User: The target is an IPExxxVDY family protein from Avrilella dinanensis, or possibly one domain of it: MEGQKAKNIIKLNLADSYSDEKTLLAIQSNLEDYRLAFFINTNLHLQLCKEKKDISLNNKQIESRFGHYLYEDEDNYLTWRLIDNHSTSSEKKAETTSTNDLFSQMEENIELTSFLIPELKRFDYLLVIEETDDFFDTENLITHIENIPQVSAVYLADWENLKQEHIERLYF
The starting minibinder has 65 residues: MSREKLLKRLDNLVDNVKEYSDALEEAVKKGDFDEAEILAKVVAHYKENIPKTIKKLKELEKAEQ

Structure prediction before any mutation:
């Protein structure tokens, strides 16, 4: 009993360490990424800046890319990331097979790589805050983002509702 | 912040200024002045962060001497 309980506590603490150190907000908005980043920066006094390298999802036929903004606030020991949840570009990998076969496979593979976090497909953006603790005021953050014009919804995501494969896409 | 991270951040800030300055020019040419106004503010925001990043690099250089 106690050995199993201690083992369960260790497993929970490791999973809690990955998820409890990170806060995930999903944002529904028709704003372009640079407009949303600017309004987040000005309303929250952050310095999000677009990274040259997008996040990539790959399968055999398609590479999909997702924009990524980063701010490392070392004064407060927080790292902020604004990420597209819908792919911003997809590139066909070169193939010489027949057009009909390639087109059918590409439609399926495009759908599989269209969202970075498919459980949150209704949301256009993800805001990830790394190294958050119990004193991080998530409710105040949500309120500031909800007040941005053309933001229609902000959802505090529950890591338990996401597949591990998808959570790993947010490991930087 | 390490010297490497600060240099990467500076490079990204400069690239964002270039990218959104180009987009601002396009918006002005199209007569889309609502877009141009916001892009001008975006460019200004990135520009003001460049000297802040350079200051941190200079402080690291002084500490290494």
């Amino acid at each position: 009993m106690e050995g199993q309980k201690a083992k369960n506590i260790i497993k929970l603490n490791l999973a809690d360490s990955y998820s409890d150190e990170k806060t995930l907000l999903a944002i529904q908005s028709n704003l372009e990424d640079y407009r949303l980043a600017f309004f987040i920066n000005t309303n929250l006094h952050l310095q999000l800046c677009k990274e040259k390298k997008d996040i990539s999802l790959n399968n055999k036929q398609i590479e999909s890319r997702f924009g990524h903004y980063l701010y490392e606030d070392e004064d407060n020991y927080l790292t902020w990331r604004l990420i597209d949840n819908h792919s911003t570009s997809s590139e066909k990998k070169a193939e010489t097979t027949s057009t009909n076969d390639l087109f059918s496979q590409m439609e399926e593979n495009i759908e599989l790589t269209s969202f970075l976090i498919p459980e949150l497909k209704r949301f256009d953006y993800l805001l990830v805050i790394e190294e958050t603790d119990d004193f991080f005021d998530t409710e105040n953050l949500i309120t500031h983002i909800e007040n941005i014009p053309q933001v229609s919804a902000v959802y505090l995501a529950d890591w338990e509702n996401l597949k591990q494969e998808h959570i790993e896409r947010l490991y930087f | 912040m390490s010297r490497e991270k600060l240099l990467k951040r500076l490079d990204n800030l400069v690239d964002n200024v270039k990218e959104y300055s180009d987009a601002l020019e396009e918006a002005v040419k199209k007569g889309d002045f609502d877009e141009a106004e916001i892009l001008a503010k975006v460019v200004a925001h990135y520009k003001e962060n460049i000297p802040k990043t350079i200051k941190k690099l200079k402080e690291l250089e002084k500490a290494e001497q």
Where do they meet?

Reply: The binder's two helices cover a helical stretch of the target from Tyr34 to Thr42, a loop from His45 to Lys52, and a strand and loop from Tyr69 to Asp75. All structures and binding changes here are computed, not measured. Each step is compared with the reference, the best design so far, and every swap is in the binder.

User: Can I order Lys5→Gly without worrying about losing binding?

Reply: No, predicted binding drops. Lys5, in the first helix, forms a salt bridge with target Glu72, and the variant has no reliable pose. Glycine removes the charge and may loosen the helix.

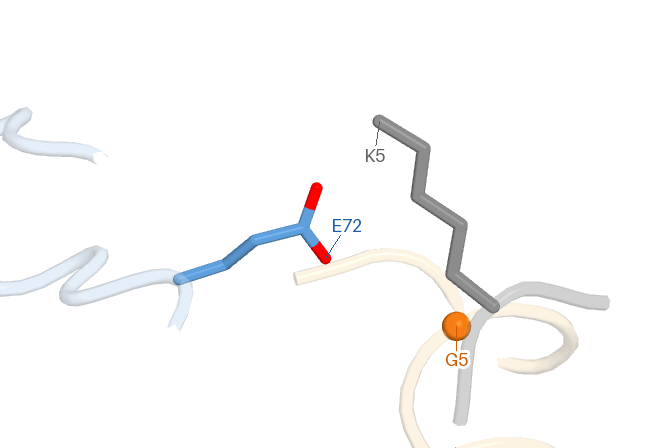
Lys5→Gly near target Glu72, with the old side chain gray, the new one orange and target residues blue. Only one of the repeated predictions is pictured each time, with dashes for its possible hydrogen bonds; the discussion ignores those that don't recur across predictions.

User: Rate Tyr20→Phe as a modification.

Reply: Beneficial, by prediction, and it becomes the reference. The ring still rests on target Tyr34 but gives up a hydrogen bond to target Tyr69. Perhaps that bond does not repay stripping water from the hydroxyl. Binder Lys56 also gains a salt bridge to target Glu74.

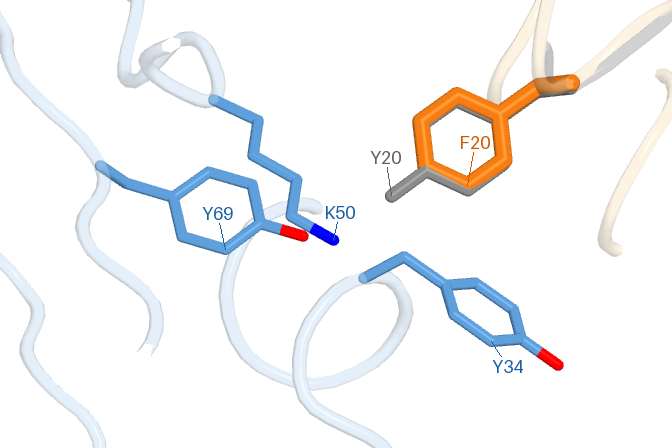
Tyr20→Phe with target Tyr34, Lys50 and Tyr69.

User: Is Lys5→Met + His45→Thr deleterious?

Reply: Yes, severely so in the model, and no credible pose emerges. Methionine cannot keep Lys5's salt bridge, and threonine may be too short to replace His45, which reaches from the second helix to target Phe38 and Asn41. Either could be responsible.

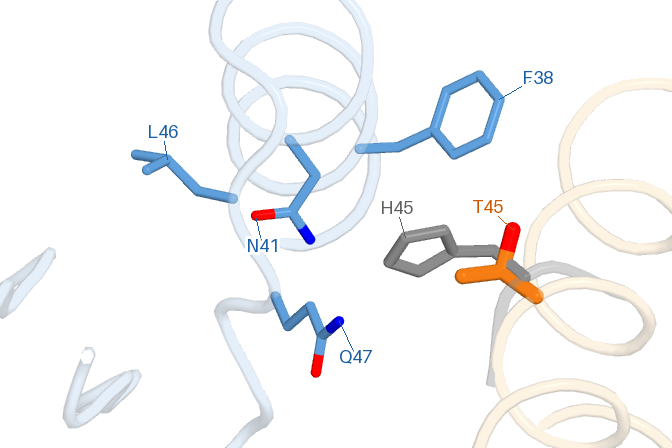
His45→Thr laid onto the earlier design's pose, near target Phe38 and Asn41.

User: Should Asn12→Ser + Asp34→Glu go into affinity maturation?

Reply: Yes, the pair boosts predicted binding and is carried forward. Ser12 gives up asparagine's hydrogen bond to target Glu51 and only grazes that loop, while binder position 34 has no stable contact either way. The contacts do not explain the gain.

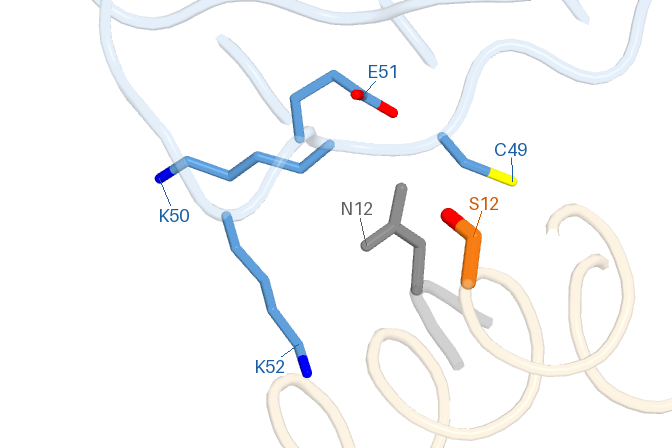
Asn12→Ser beside target Cys49, Lys50 and Glu51.

User: For Phe20→Tyr, which direction does binding move?

Reply: Downward, in the prediction. The hydrogen bond to target Tyr69 returns, but binder Glu19 loses its salt bridge to target Lys50. An extra hydrogen bond need not be a net benefit.

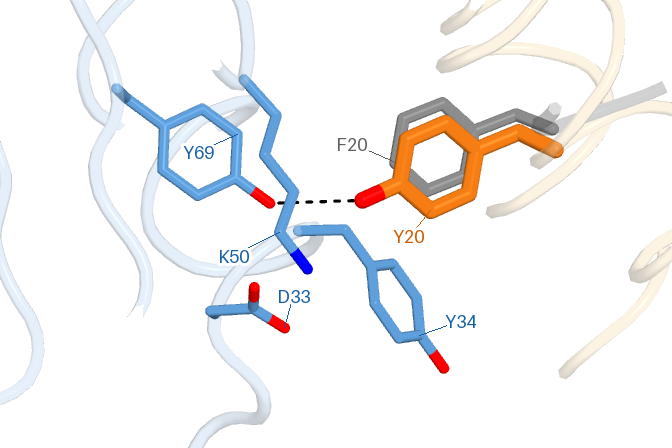
Phe20→Tyr with target Tyr34, Lys50 and Tyr69.

User: Say we engineer in Asp11→Gln + His45→Gln. Gain, loss, or no real change?

Reply: No real change is predicted, so the reference stays. Position 11 loses only a glancing contact with target Lys52. Gln45 keeps the packing on target Phe38 and Asn41 and hydrogen-bonds to Asn41 and Thr42, possibly offset by binder Tyr46 losing its bond to the target Leu48 backbone.

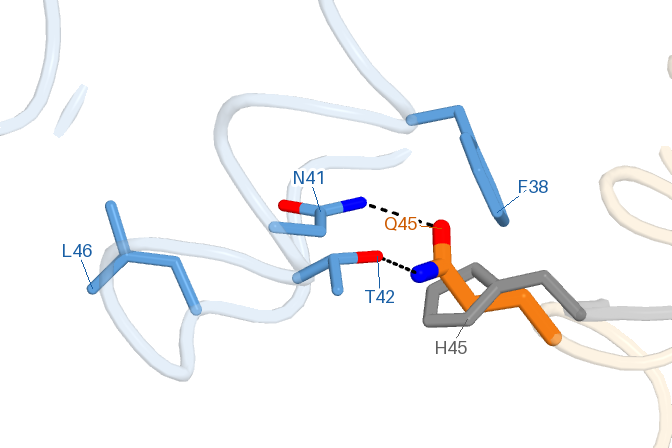
His45→Gln with target Phe38, Asn41 and Thr42.

User: Can I safely order Glu35→Asp + His45→Met?

Reply: Yes, predicted binding improves, making this the reference. Asp35 keeps glutamate's hydrogen bond to target Tyr34 and salt bridge to target Arg35. Met45, like histidine, lies against target Phe38 and Asn41. A greasier side chain may suit that aromatic ring, but neither swap is isolated.

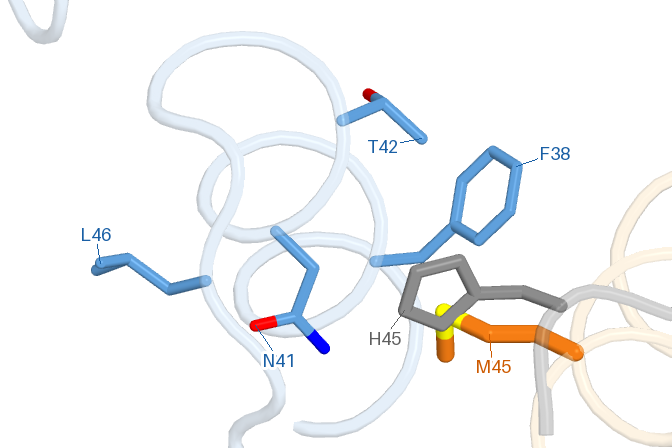
His45→Met with target Phe38, Asn41 and Thr42.

User: How would you rate Asn16→Asp?

Reply: Very harmful, according to the model, with no dependable pose. Asn16, in the first helix, sits against target Cys49 and Lys50 and hydrogen-bonds to the Lys50 backbone. Aspartate has a similar shape, so the likely trouble is burying a charge or losing the amide's hydrogen-bond donor.

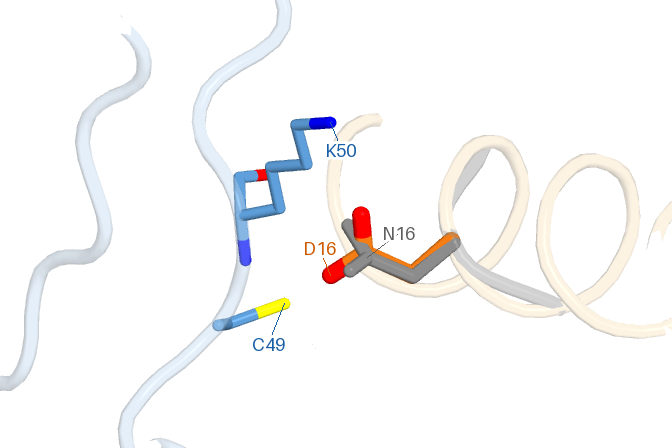
Asn16→Asp laid onto the earlier design's pose, beside target Cys49 and Lys50.

User: Is Met1→Tyr deleterious?

Reply: No, it is predicted to help and joins the reference. The binder's first residue still touches target Glu74, and now also packs against and hydrogen-bonds to target Asp75. The backbone bond to Glu74 passes to binder Ser2. This may secure the tip better.

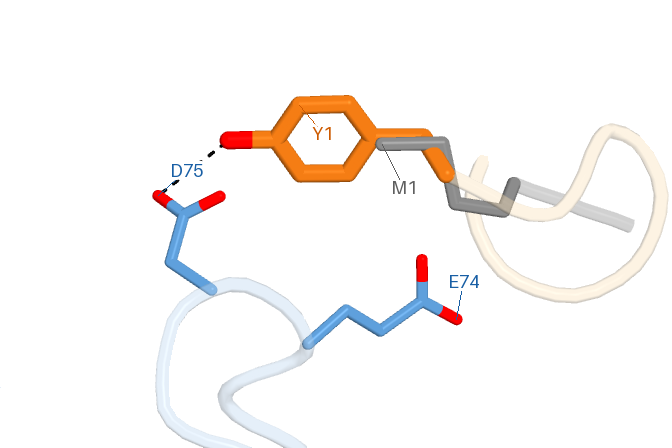
Met1→Tyr with target Glu74 and Asp75.

User: On this reference, should Phe20→Tyr go into affinity maturation?

Reply: No, it undermines predicted binding here too. The bond to target Tyr69 reappears, while binder Ser2 loses its bond to target Glu74. The preference for phenylalanine thus holds across three backgrounds.

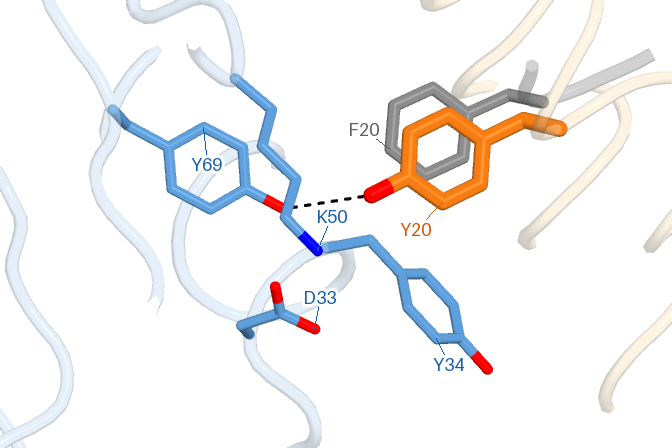
Phe20→Tyr near target Tyr34 and Tyr69.

User: Which way does Arg9→Leu + Glu19→Leu move binding?

Reply: Upward, as modelled, and both are kept. Arg9 hydrogen-bonds to target Gln47 and leans on Tyr71, whereas Leu9 just brushes target Cys49. Leu19 trades a salt bridge with target Lys50 for packing against it. Binder Ser12 now contacts Cys49, and binder Asn49 bonds to Gln47. The first helix may settle better with fewer charges.

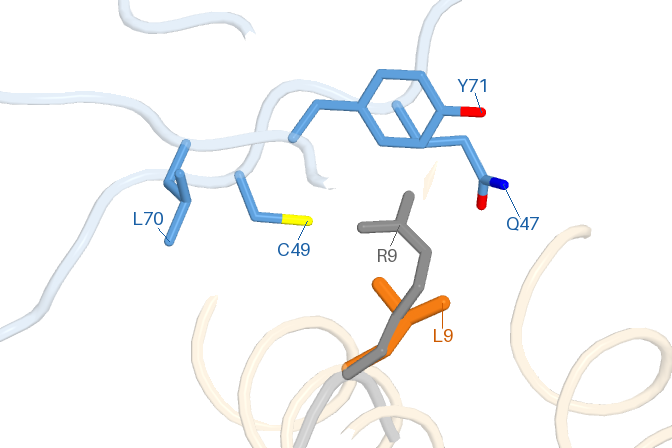
Arg9→Leu near target Gln47, Cys49 and Tyr71.

User: Say we make Val42→Tyr + Met45→Asn. Gain, loss, or neither?

Reply: A large predicted loss. Tyr42 keeps valine's contact with target Phe38 and adds Ala37, but Asn45 loses methionine's hold on target Phe38 and Asn41. Contacts also shift along the first helix. Crowding at 42, insufficient reach at 45, or both could explain it.

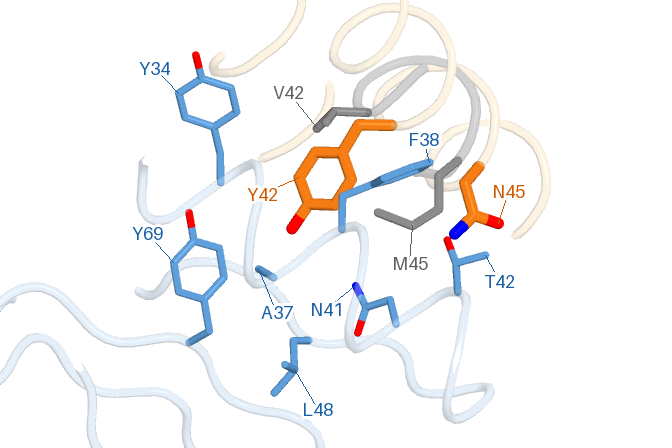
Val42→Tyr + Met45→Asn around target Ala37, Phe38 and Asn41.

User: Can I order Ile38→Phe + Met45→Tyr without losing binding?

Reply: Yes, binding is expected to improve, and this becomes the reference. Binder Ile38 packs only against target Arg35, while phenylalanine covers the target's Tyr34, Arg35, Phe38 and Phe39. Tyr45 keeps methionine's contacts, adds target Thr42, and hydrogen-bonds to the backbones of target Asn41 and Leu46. Both rings plausibly fill out this aromatic face, though their shares are unknown.

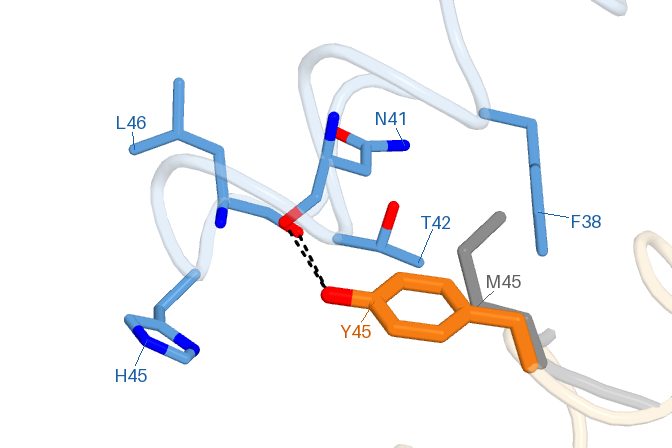
Met45→Tyr with target Phe38, Asn41, Thr42 and Leu46.

User: Rate Leu9→Val.

Reply: Neutral in the prediction, so the reference stands. Leu9 by now rests on target Gln47 and Tyr71, and the shorter valine hardly reaches Gln47. Binder Leu13 picks up that contact, perhaps compensating.

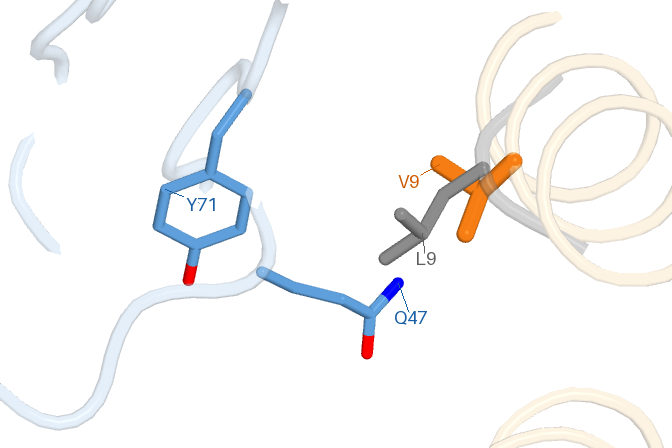
Leu9→Val with target Gln47 and Tyr71.

User: Is Glu34→Tyr deleterious?

Reply: No, it is predicted to be neutral and is not adopted. Binder Glu34 has acquired a salt bridge with target Arg35, which tyrosine only skims. That bridge seems dispensable, perhaps because binder Asp35 pairs with the same arginine.

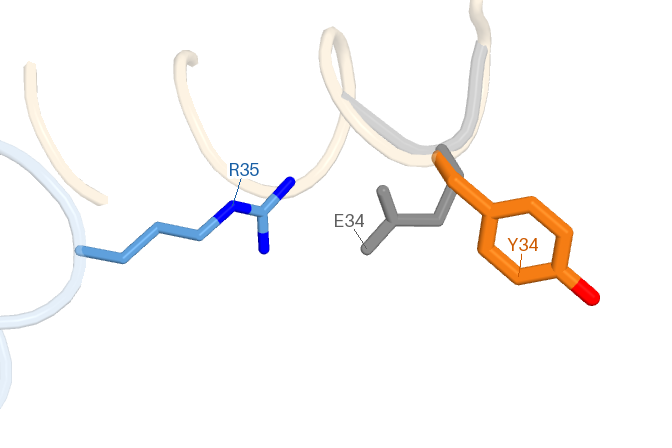
Glu34→Tyr beside target Arg35.

User: Should Leu13→Ser go into affinity maturation?

Reply: It is optional, since predicted binding is about the same, and the reference keeps leucine. Serine reduces the packing on target Cys49 to a light touch. Binder Ser12, Asn16 and Tyr46 also contact that cysteine in the reference, which may explain the tolerance.

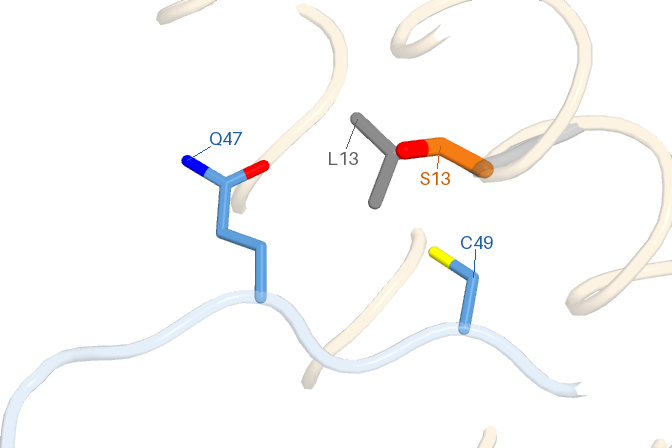
Leu13→Ser near target Gln47 and Cys49.

User: Which direction for Tyr1→Arg + Leu13→Ser?

Reply: No clear predicted shift, so the reference is unchanged. Arg1 loses tyrosine's contacts with target Glu74 and Asp75 despite their opposite charge, and Ser13 again only grazes Cys49. Tyrosine's earlier benefit apparently is not essential here.

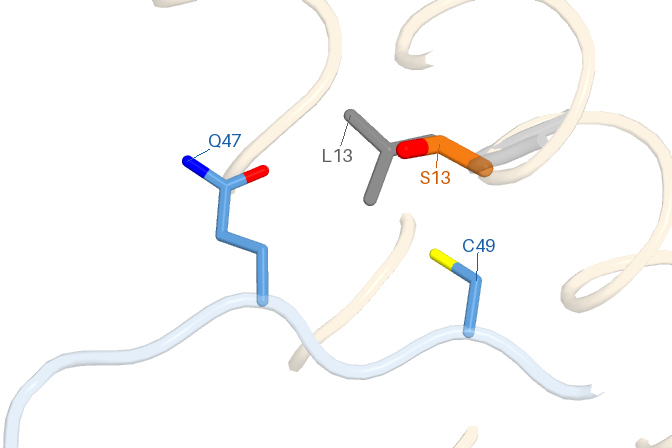
Leu13→Ser, in the double variant, near target Gln47 and Cys49.

User: Say we engineer in Phe38→Arg + Tyr45→His. Gain, loss, or no real change?

Reply: A predicted loss. Binder Arg38 abandons the three target rings and puts a positive charge near target Arg35, whose salt bridges to binder Glu34 and Asp35 disappear. His45 still touches target Phe38 and Asn41 but lacks tyrosine's backbone bonds. Repulsion and reduced packing probably both contribute.

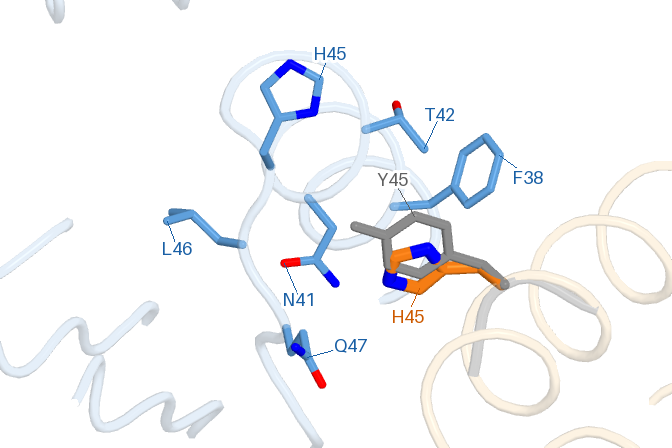
Tyr45→His with target Phe38, Asn41, Thr42 and Leu46.

User: Which design comes out best?

Reply: The reference set by Ile38→Phe + Met45→Tyr. It has a confident modelled interface and far better predicted binding than the start, and carries Met1→Tyr + Arg9→Leu + Asn12→Ser + Glu19→Leu + Tyr20→Phe + Asp34→Glu + Glu35→Asp + Ile38→Phe + His45→Tyr.
Its sequence is: YSREKLLKLLDSLVDNVKLFSDALEEAVKKGDFEDAEFLAKVVAYYKENIPKTIKKLKELEKAEQ

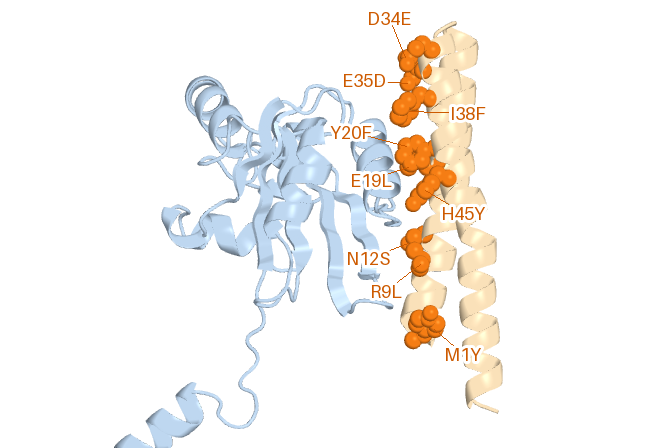
The final complex, with the target pale blue, the binder pale orange and side chains that differ from the start as orange spheres.

User: What does this target want from a binder?

Reply: The predictions favor covering the target's aromatic helix face with rings: phenylalanine at binder positions 20 and 38, and tyrosine at 45, where it also reaches the target backbone. They favor an acid at binder 35 for target Arg35, asparagine at 16 for the target Lys50 backbone, and lysine at 5 beside target Glu72 and Glu74. Leucines at 9 and 19 help as a pair, while binder positions 1, 13 and 34 look forgiving.

They argue against glycine at 5, aspartate at 16 and tyrosine at 20. Short polar residues at 45, tyrosine at 42 and arginine at 38 also look risky, though each appears only alongside another swap.